# Minibinder mutations against a bacterial acyl carrier protein

The target was a bacterial acyl carrier protein.

Target sequence: MPTSTELQLQQLVAAKLKVGPERVPLDQSLMDDLGLDSFDVMSVILEIEEAFAPATLSDEAAQELKTLREVAAYIDEQLANQTDLTGF

Starting binder sequence: SKRPSQMNPAELRQERRDSRAFHRIMTPRYKAALAEAERALAAHLASPEAGSPGGLVRERDLRRDVSMKRRFIELFDVFPGALQREIQRLLQ

Computed backbone of the complex, before any changes:
């Protein structure tokens, strides 16, 4: 069952893949398996950073994260860390 | 479009050259677009409307545009590098 973050990522990518959000694969590579080019991926990253502000993908993460499940896990970790700082 | 893993060495070298050329050609265009957005923000902040309610909304939108363009350029630098490194790995 997709997490809340995974569901939101599916919605962001759905238009680019021309499928319903629930059919967006979480475990396939956006570039290697789903055929998104680097501009599509950069566009997705920008939308993610806007939707999940203040979470951002580091340059290393942007290069290394291939699937939406990996991106969602990274976002959840970022948001959990920021909540800890805010809760101080 | 053909994935790097599906390319022979000659195709990989050509793709690396094309990727480097594209990055070199497009970087100044994206930087010029950022500079234009920065000038638009600066002009707005210097204008009589800057403190008005509509001016604050416009300021927010202009700052968002600058921020998005800066971030895009950062990502553009990262993704061409990542592609070039993957091609280099496959050529080894």
């Amino acid at each position: 069952m997709p997490t809340s973050t995974e569901l939101q990522l599916q919605q962001l990518v759905a238009a680019k893949l021309k499928v319903g959000p629930e059919r967006v694969p979480l475990d396939q590579s956006l570039m290697d398996d789903l055929g998104l080019d680097s501009f599509d991926v950069m566009s997705v990253i920008l939308e993610i950073e806007e939707a999940f502000a203040p979470a951002t993908l580091s340059d290393e993460a942007a290069q290394e994260l291939k699937t939406l499940r990996e991106v969602a896990a990274y976002i959840d970790e970022q948001l959990a860390n920021q909540t800890d700082l805010t809760g101080f | 479009s053909k994935r790097p893993s599906q390319m022979n060495p000659a195709e990989l070298r050509q793709e690396r050259r094309d990727s480097r050329a594209f990055h070199r050609i497009m970087t100044p265009r994206y930087k010029a677009a950022l500079a234009e957005a920065e000038r638009a923000l600066a002009a707005h902040l210097a204008s009589p409307e800057a403190g008005s309610p509509g001016g604050l909304v416009r300021e927010r939108d202009l700052r968002r545009d600058v921020s998005m363009k800066r971030r895009f350029i950062e990502l553009f630098d990262v993704f061409p590098g990542a592609l070039q490194r993957e091609i280099q790995r496959l050529l080894q």

Every structure and every verdict on binding here came from a computed prediction, not a measurement.

## Design 1: R71->K

The binder mutation R71->K was predicted to be deleterious relative to the starting design. From the binder's second helix, R71 had packed against target L46 and E49, formed salt bridges with E49 and D59, and hydrogen-bonded to the backbone of L57. The lysine variant could not be placed confidently on the target. Lysine kept the charge, but its single amino group probably could not serve as many partners as arginine's broad guanidinium group.

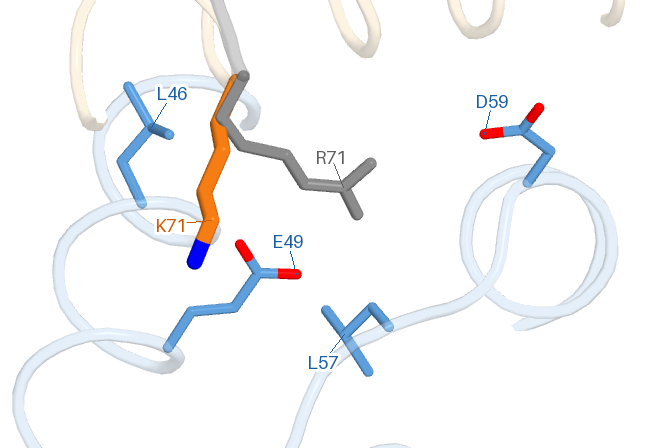
R71->K near target L46, E49, L57 and D59, with the old side chain gray, the new one orange and target residues blue. Each close-up shows one of several predicted models, with close polar atoms joined by dashes; the text goes by what most predictions agree on, which may be fewer bonds.

## Design 2: R64->F

With R64->F, the modelled interface deteriorated. R64, also on the second helix, had formed a salt bridge with target E50, and no reliable complex emerged without it. An uncharged ring was presumably a poor partner for that carboxylate.

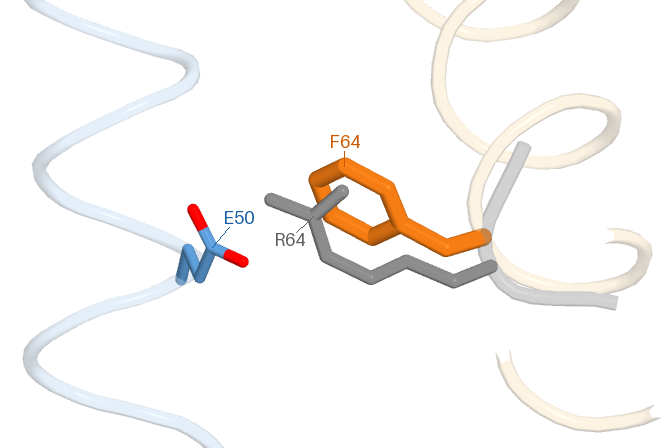
R64->F beside target E50, with the variant laid onto the earlier pose.

## Design 3: V78->K

V78->K was predicted to be deleterious. The valine had rested against target D59 and Q63, whereas the variant's placement was uncertain. A nearby aspartate might seem to invite lysine, but compact packing apparently suited this spot better than a long, charged chain.

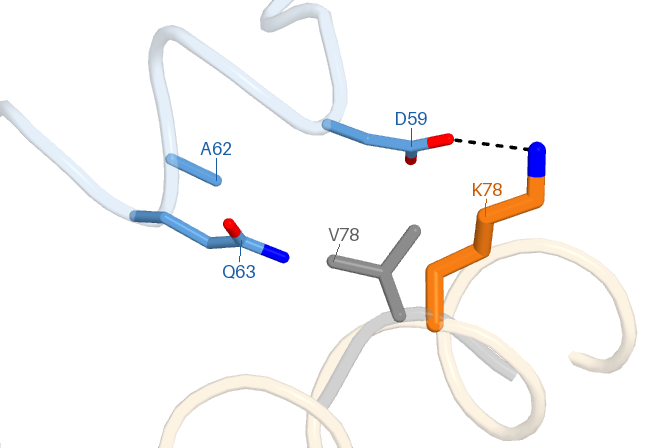
V78->K with target D59, A62 and Q63.

## Design 4: F76->Y

The modelled interface deteriorated under F76->Y, and the binding arrangement became unclear. F76 had packed against target F39 and M42. Tyrosine's added hydroxyl may have been hard to accommodate beside these nonpolar side chains.

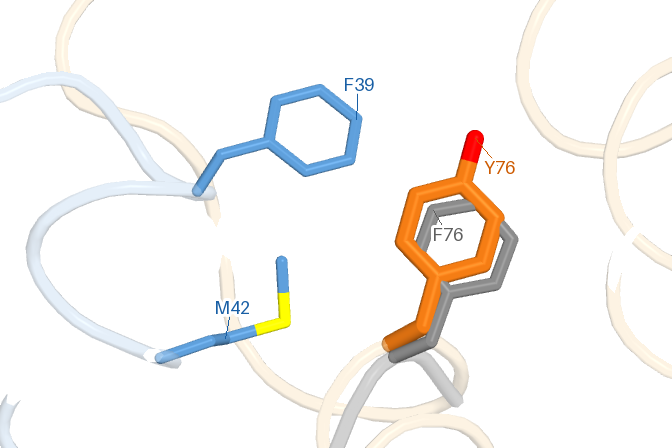
F76->Y next to target F39 and M42.

## Design 5: L75->V, A82->N and R85->H

Together, L75->V, A82->N and R85->H were predicted to be deleterious, yielding no dependable complex. L75 had lain against target M42, I45 and L46, while A82 touched target Q63 and R85 hydrogen-bonded to it. The shorter valine may have underfilled the hydrophobic patch, though its effect could not be separated from the others.

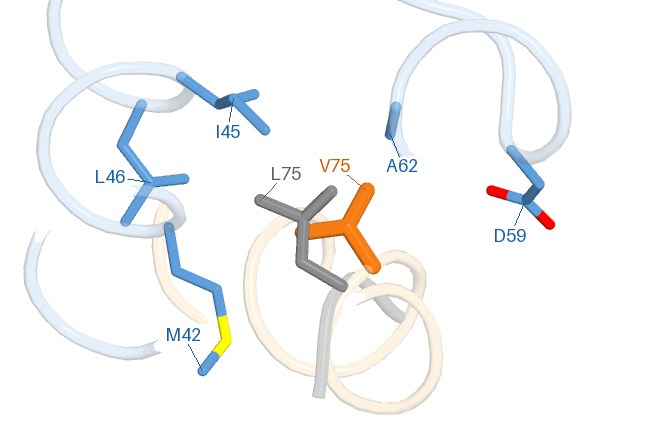
L75->V laid onto the earlier pose, near target M42, I45 and L46.

## Design 6: L83->D

L83->D made the modelled interface deteriorate and left the binder's position in doubt. L83 had no steady target contact, so lost contacts did not explain this. The new charge might have been repelled by target D37 and D40 nearby, or might have destabilized the binder's helix.

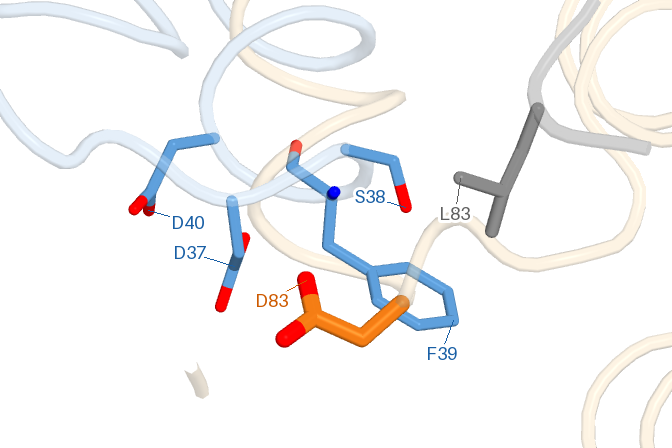
L83->D laid onto the earlier pose, near target D37, S38, F39 and D40.

## Design 7: S5->W, S67->H and E74->Q

With S5->W, S67->H and E74->Q, the modelled interface improved. Position 5, in a loop, and positions 67 and 74, on the second helix, made no steady target contact before or after, leaving the gain unexplained. Removing E74's negative charge could have helped against an acidic target, but no mutation was tested alone. All three were carried forward in the new running best.

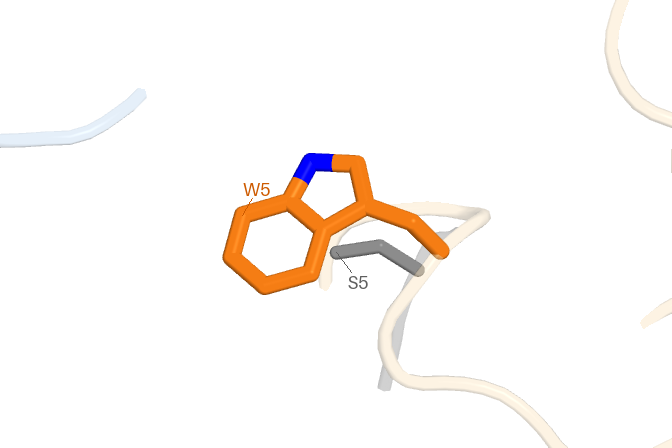
S5->W, with the old binder laid onto the new pose and no target residue close enough to draw.

## Design 8: R71->E, F72->Y and A82->E

The combination of R71->E, F72->Y and A82->E was predicted to be strongly deleterious against the running best, and its docking was unresolved. R71 had engaged target L46, E49 and L57, F72 had packed on target F39, M42 and L46, and A82 had touched target Q63. Reversing the charge facing E49 was a plausible cause, although the added hydroxyl and second glutamate could also have contributed.

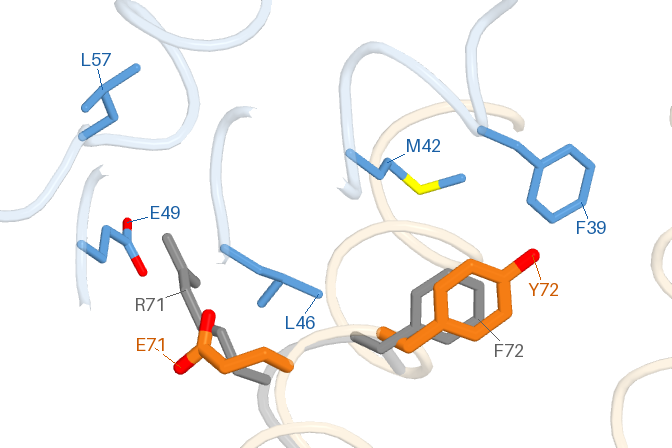
R71->E and F72->Y laid onto the earlier pose, with target F39, M42, L46, E49 and L57.

## Design 9: F22->L, F72->E and L75->D

The modelled interface deteriorated sharply with F22->L, F72->E and L75->D. F22 had reached target F39 from the binder's first helix, while F72 and L75 together covered target F39, M42, I45 and L46. No convincing complex remained. Burying two carboxylates against that greasy surface would probably have been costly, whatever the leucine did.

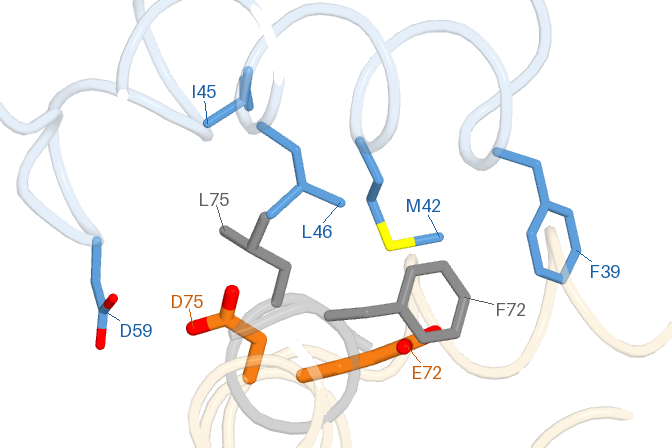
L75->D and F72->E laid onto the earlier pose, facing target F39, M42, I45 and L46.

## Design 10: R3->H, V78->K and A82->N

R3->H, V78->K and A82->N were jointly predicted to be highly deleterious, with no trustworthy placement. R3, in the binder's N-terminal loop, had formed a salt bridge with target D32, which a mostly uncharged histidine was unlikely to preserve. V78 and A82 had covered target D59 and Q63. V78->K had already been unfavorable alone in the starting design, so the loss could not be assigned to R3->H.

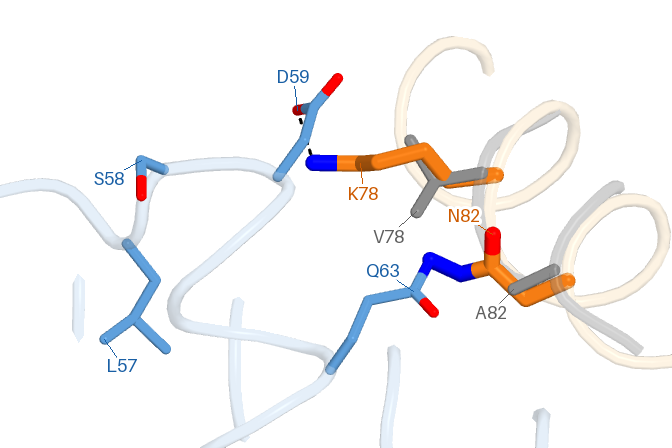
V78->K and A82->N near target L57, S58, D59 and Q63.

## Design 11: V57->L

V57->L was predicted to be neutral and was not kept. Neither side chain at this second-helix position made steady contact with the target, so a conservative exchange presumably had little to disturb.

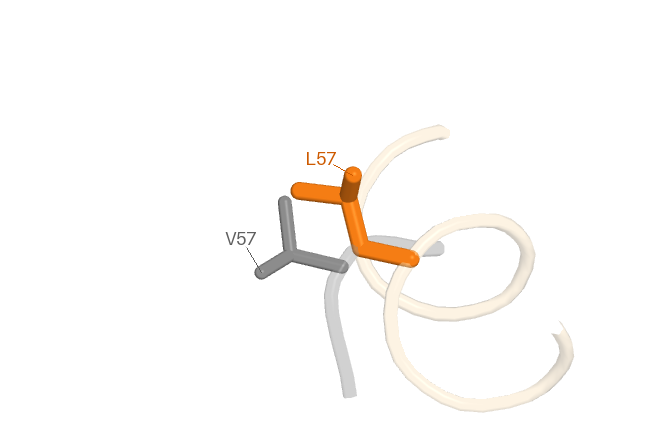
V57->L, with no target residue close enough to draw.

## Design 12: F22->L, R64->I and R71->L

Under F22->L, R64->I and R71->L, the modelled interface deteriorated greatly, and the binder found no well-defined position. F22 had touched target F39, and the arginines had paired with target E50 and E49. Aliphatic side chains could supply neither those salt bridges nor R71's hydrogen bond to the target backbone. This fitted the earlier losses at 64 and 71, without isolating any one mutation.

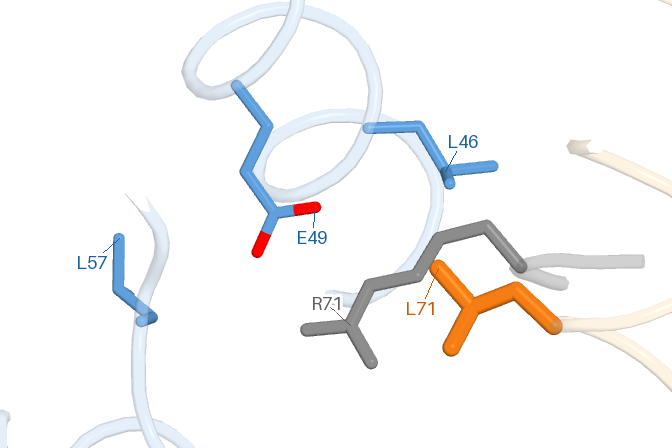
R71->L laid onto the earlier pose, near target L46, E49 and L57.

## Design 13: R85->H

R85->H left the modelled interface about the same and was not adopted. In the running best, R85 only grazed target Q63. Histidine made no steady contact, while binder F79 gained packing against target M31. Position 85 thus appeared peripheral, suggesting that design 5 had suffered more from its other mutations.

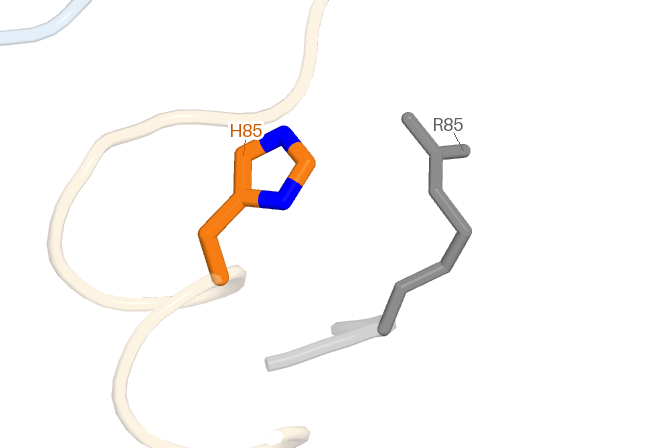
R85->H, with the old binder laid onto the new pose and no target residue close enough to draw.

## Design 14: F76->M

F76->M was predicted to be strongly deleterious. The phenylalanine had packed on target F39 and M42, and the methionine variant could not be docked with confidence. Methionine was still hydrophobic, but this version of the binder may have depended on the ring's rigid shape.

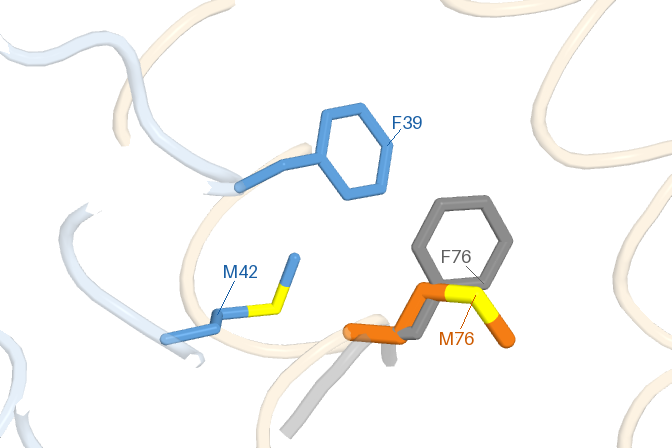
F76->M beside target F39 and M42.

## Design 15: M68->R

M68->R was predicted to be beneficial and joined the running best. On the second helix, M68 had packed against target L46. Arginine instead formed a salt bridge with target E50, one helical turn from binder R64. At this border between nonpolar and acidic surface, charge pairing apparently outweighed the lost packing.

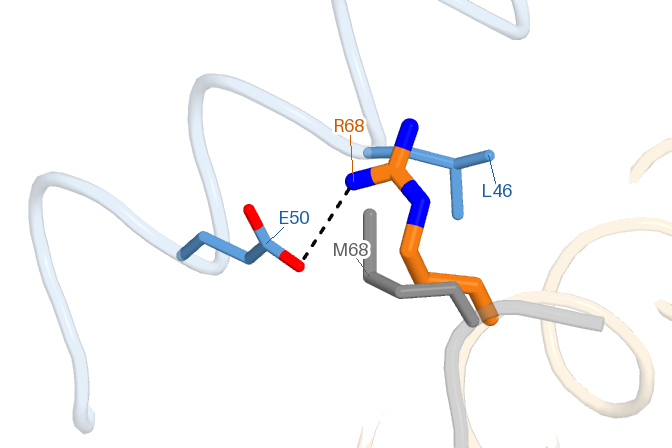
M68->R with target L46 and E50.

## Design 16: P80->F

With P80->F, the modelled interface improved greatly, giving a new running best. Neither residue made steady target contact, and binder F72 even lost its packing on target M42, so the contacts did not account for the gain. Proline lacks the backbone NH needed for helical hydrogen bonding, and replacing it may have steadied the helix carrying F76 and F79.

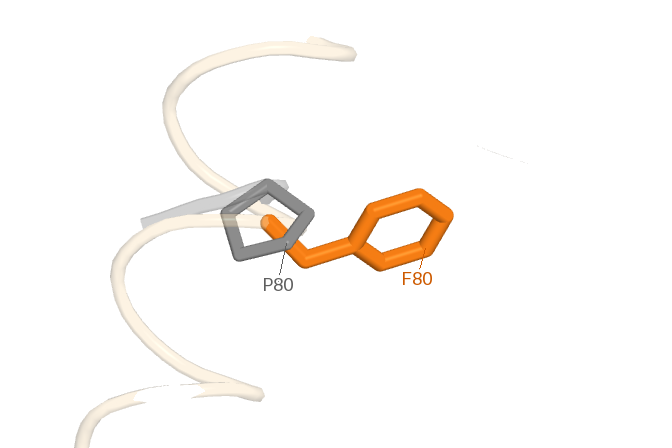
P80->F, with no target residue close enough to draw.

## Design 17: R71->P, F76->Y and A82->Y

R71->P, F76->Y and A82->Y together were predicted to be severely deleterious, leaving no credible arrangement. The old residues had contacted target L46, E49 and L57 (R71), F39 and M42 (F76), and Q63 (A82). Proline removed the charge and probably distorted the helix, while the tyrosines added bulk and polarity. Their separate costs remained unknown.

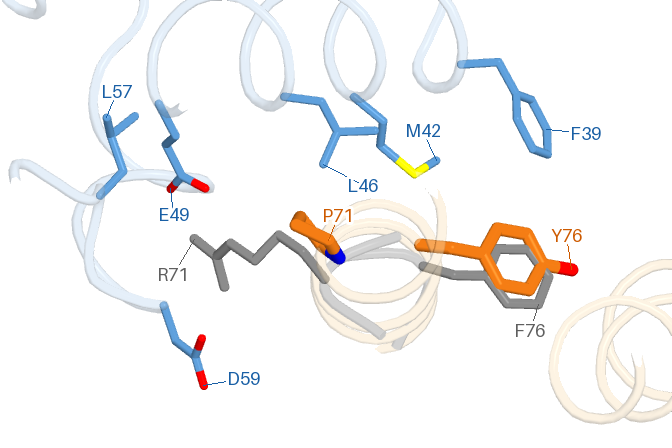
R71->P and F76->Y laid onto the earlier pose, near target F39, M42, L46, E49 and L57.

## Design 18: F76->M

On the running best, which now carried R68 and F80, F76->M was predicted to be neutral and was not kept. Methionine packed on target F39 and M42 as phenylalanine had, while binder R68 gained contact with target L46 and binder F72 regained M42. The contrast with design 14 suggested that the improved binder could absorb a change its predecessor could not.

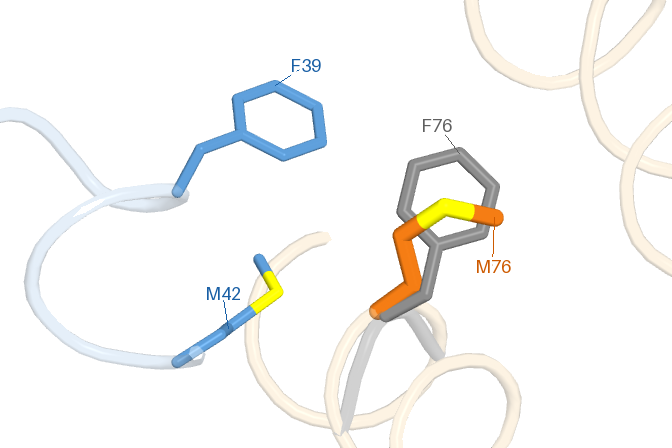
F76->M against target F39 and M42.

## The best design

Design 16 was the best overall, carrying S5->W, S67->H, M68->R, E74->Q and P80->F. Its modelled interface was confident and far better than the start's. In this complex, binder W5 also hydrogen-bonded to target D32, a contact not seen when it was introduced.

Final binder sequence: SKRPWQMNPAELRQERRDSRAFHRIMTPRYKAALAEAERALAAHLASPEAGSPGGLVRERDLRRDVHRKRRFIQLFDVFFGALQREIQRLLQ

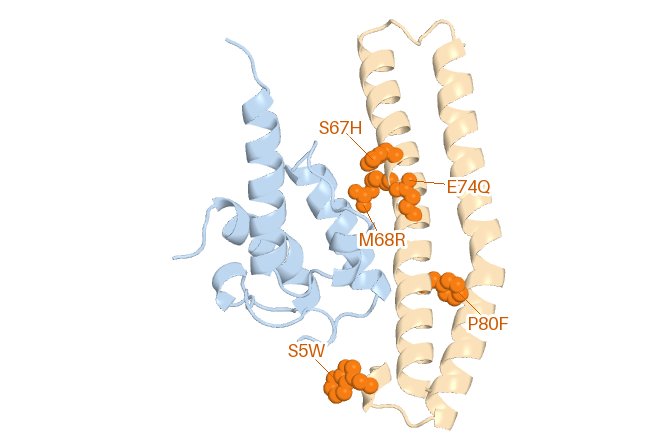
The whole final complex, with the target pale blue, the binder pale orange and side chains differing from the start as orange spheres.

## What the target wanted from a binder

The predictions favored a hydrophobic helical face over target F39, V41, M42, I45 and L46. Binder F72, L75, F76 and F79 supplied it, supported by F22, although F79 was never mutated. Phenylalanine was the dependable choice at 76, with methionine tolerated only in the most improved binder.

Around that patch, the predictions favored arginines facing acids: binder R64 and R68 at target E50, and R71 at target E49 and the L57 backbone, where even lysine fell short. Binder R3 paired with target D32 but was never tested alone. Compact V78 and A82 appeared to suit target D59 and Q63, while binder positions 57 and 85 tolerated the changes tried.

The models argued against polar or acidic groups on the hydrophobic face, lysine at 78, aspartate at 83 and loss of the arginines at 64 and 71. They also strongly preferred phenylalanine to proline at 80, suggesting that the helix presenting the contacts mattered alongside the contacts themselves.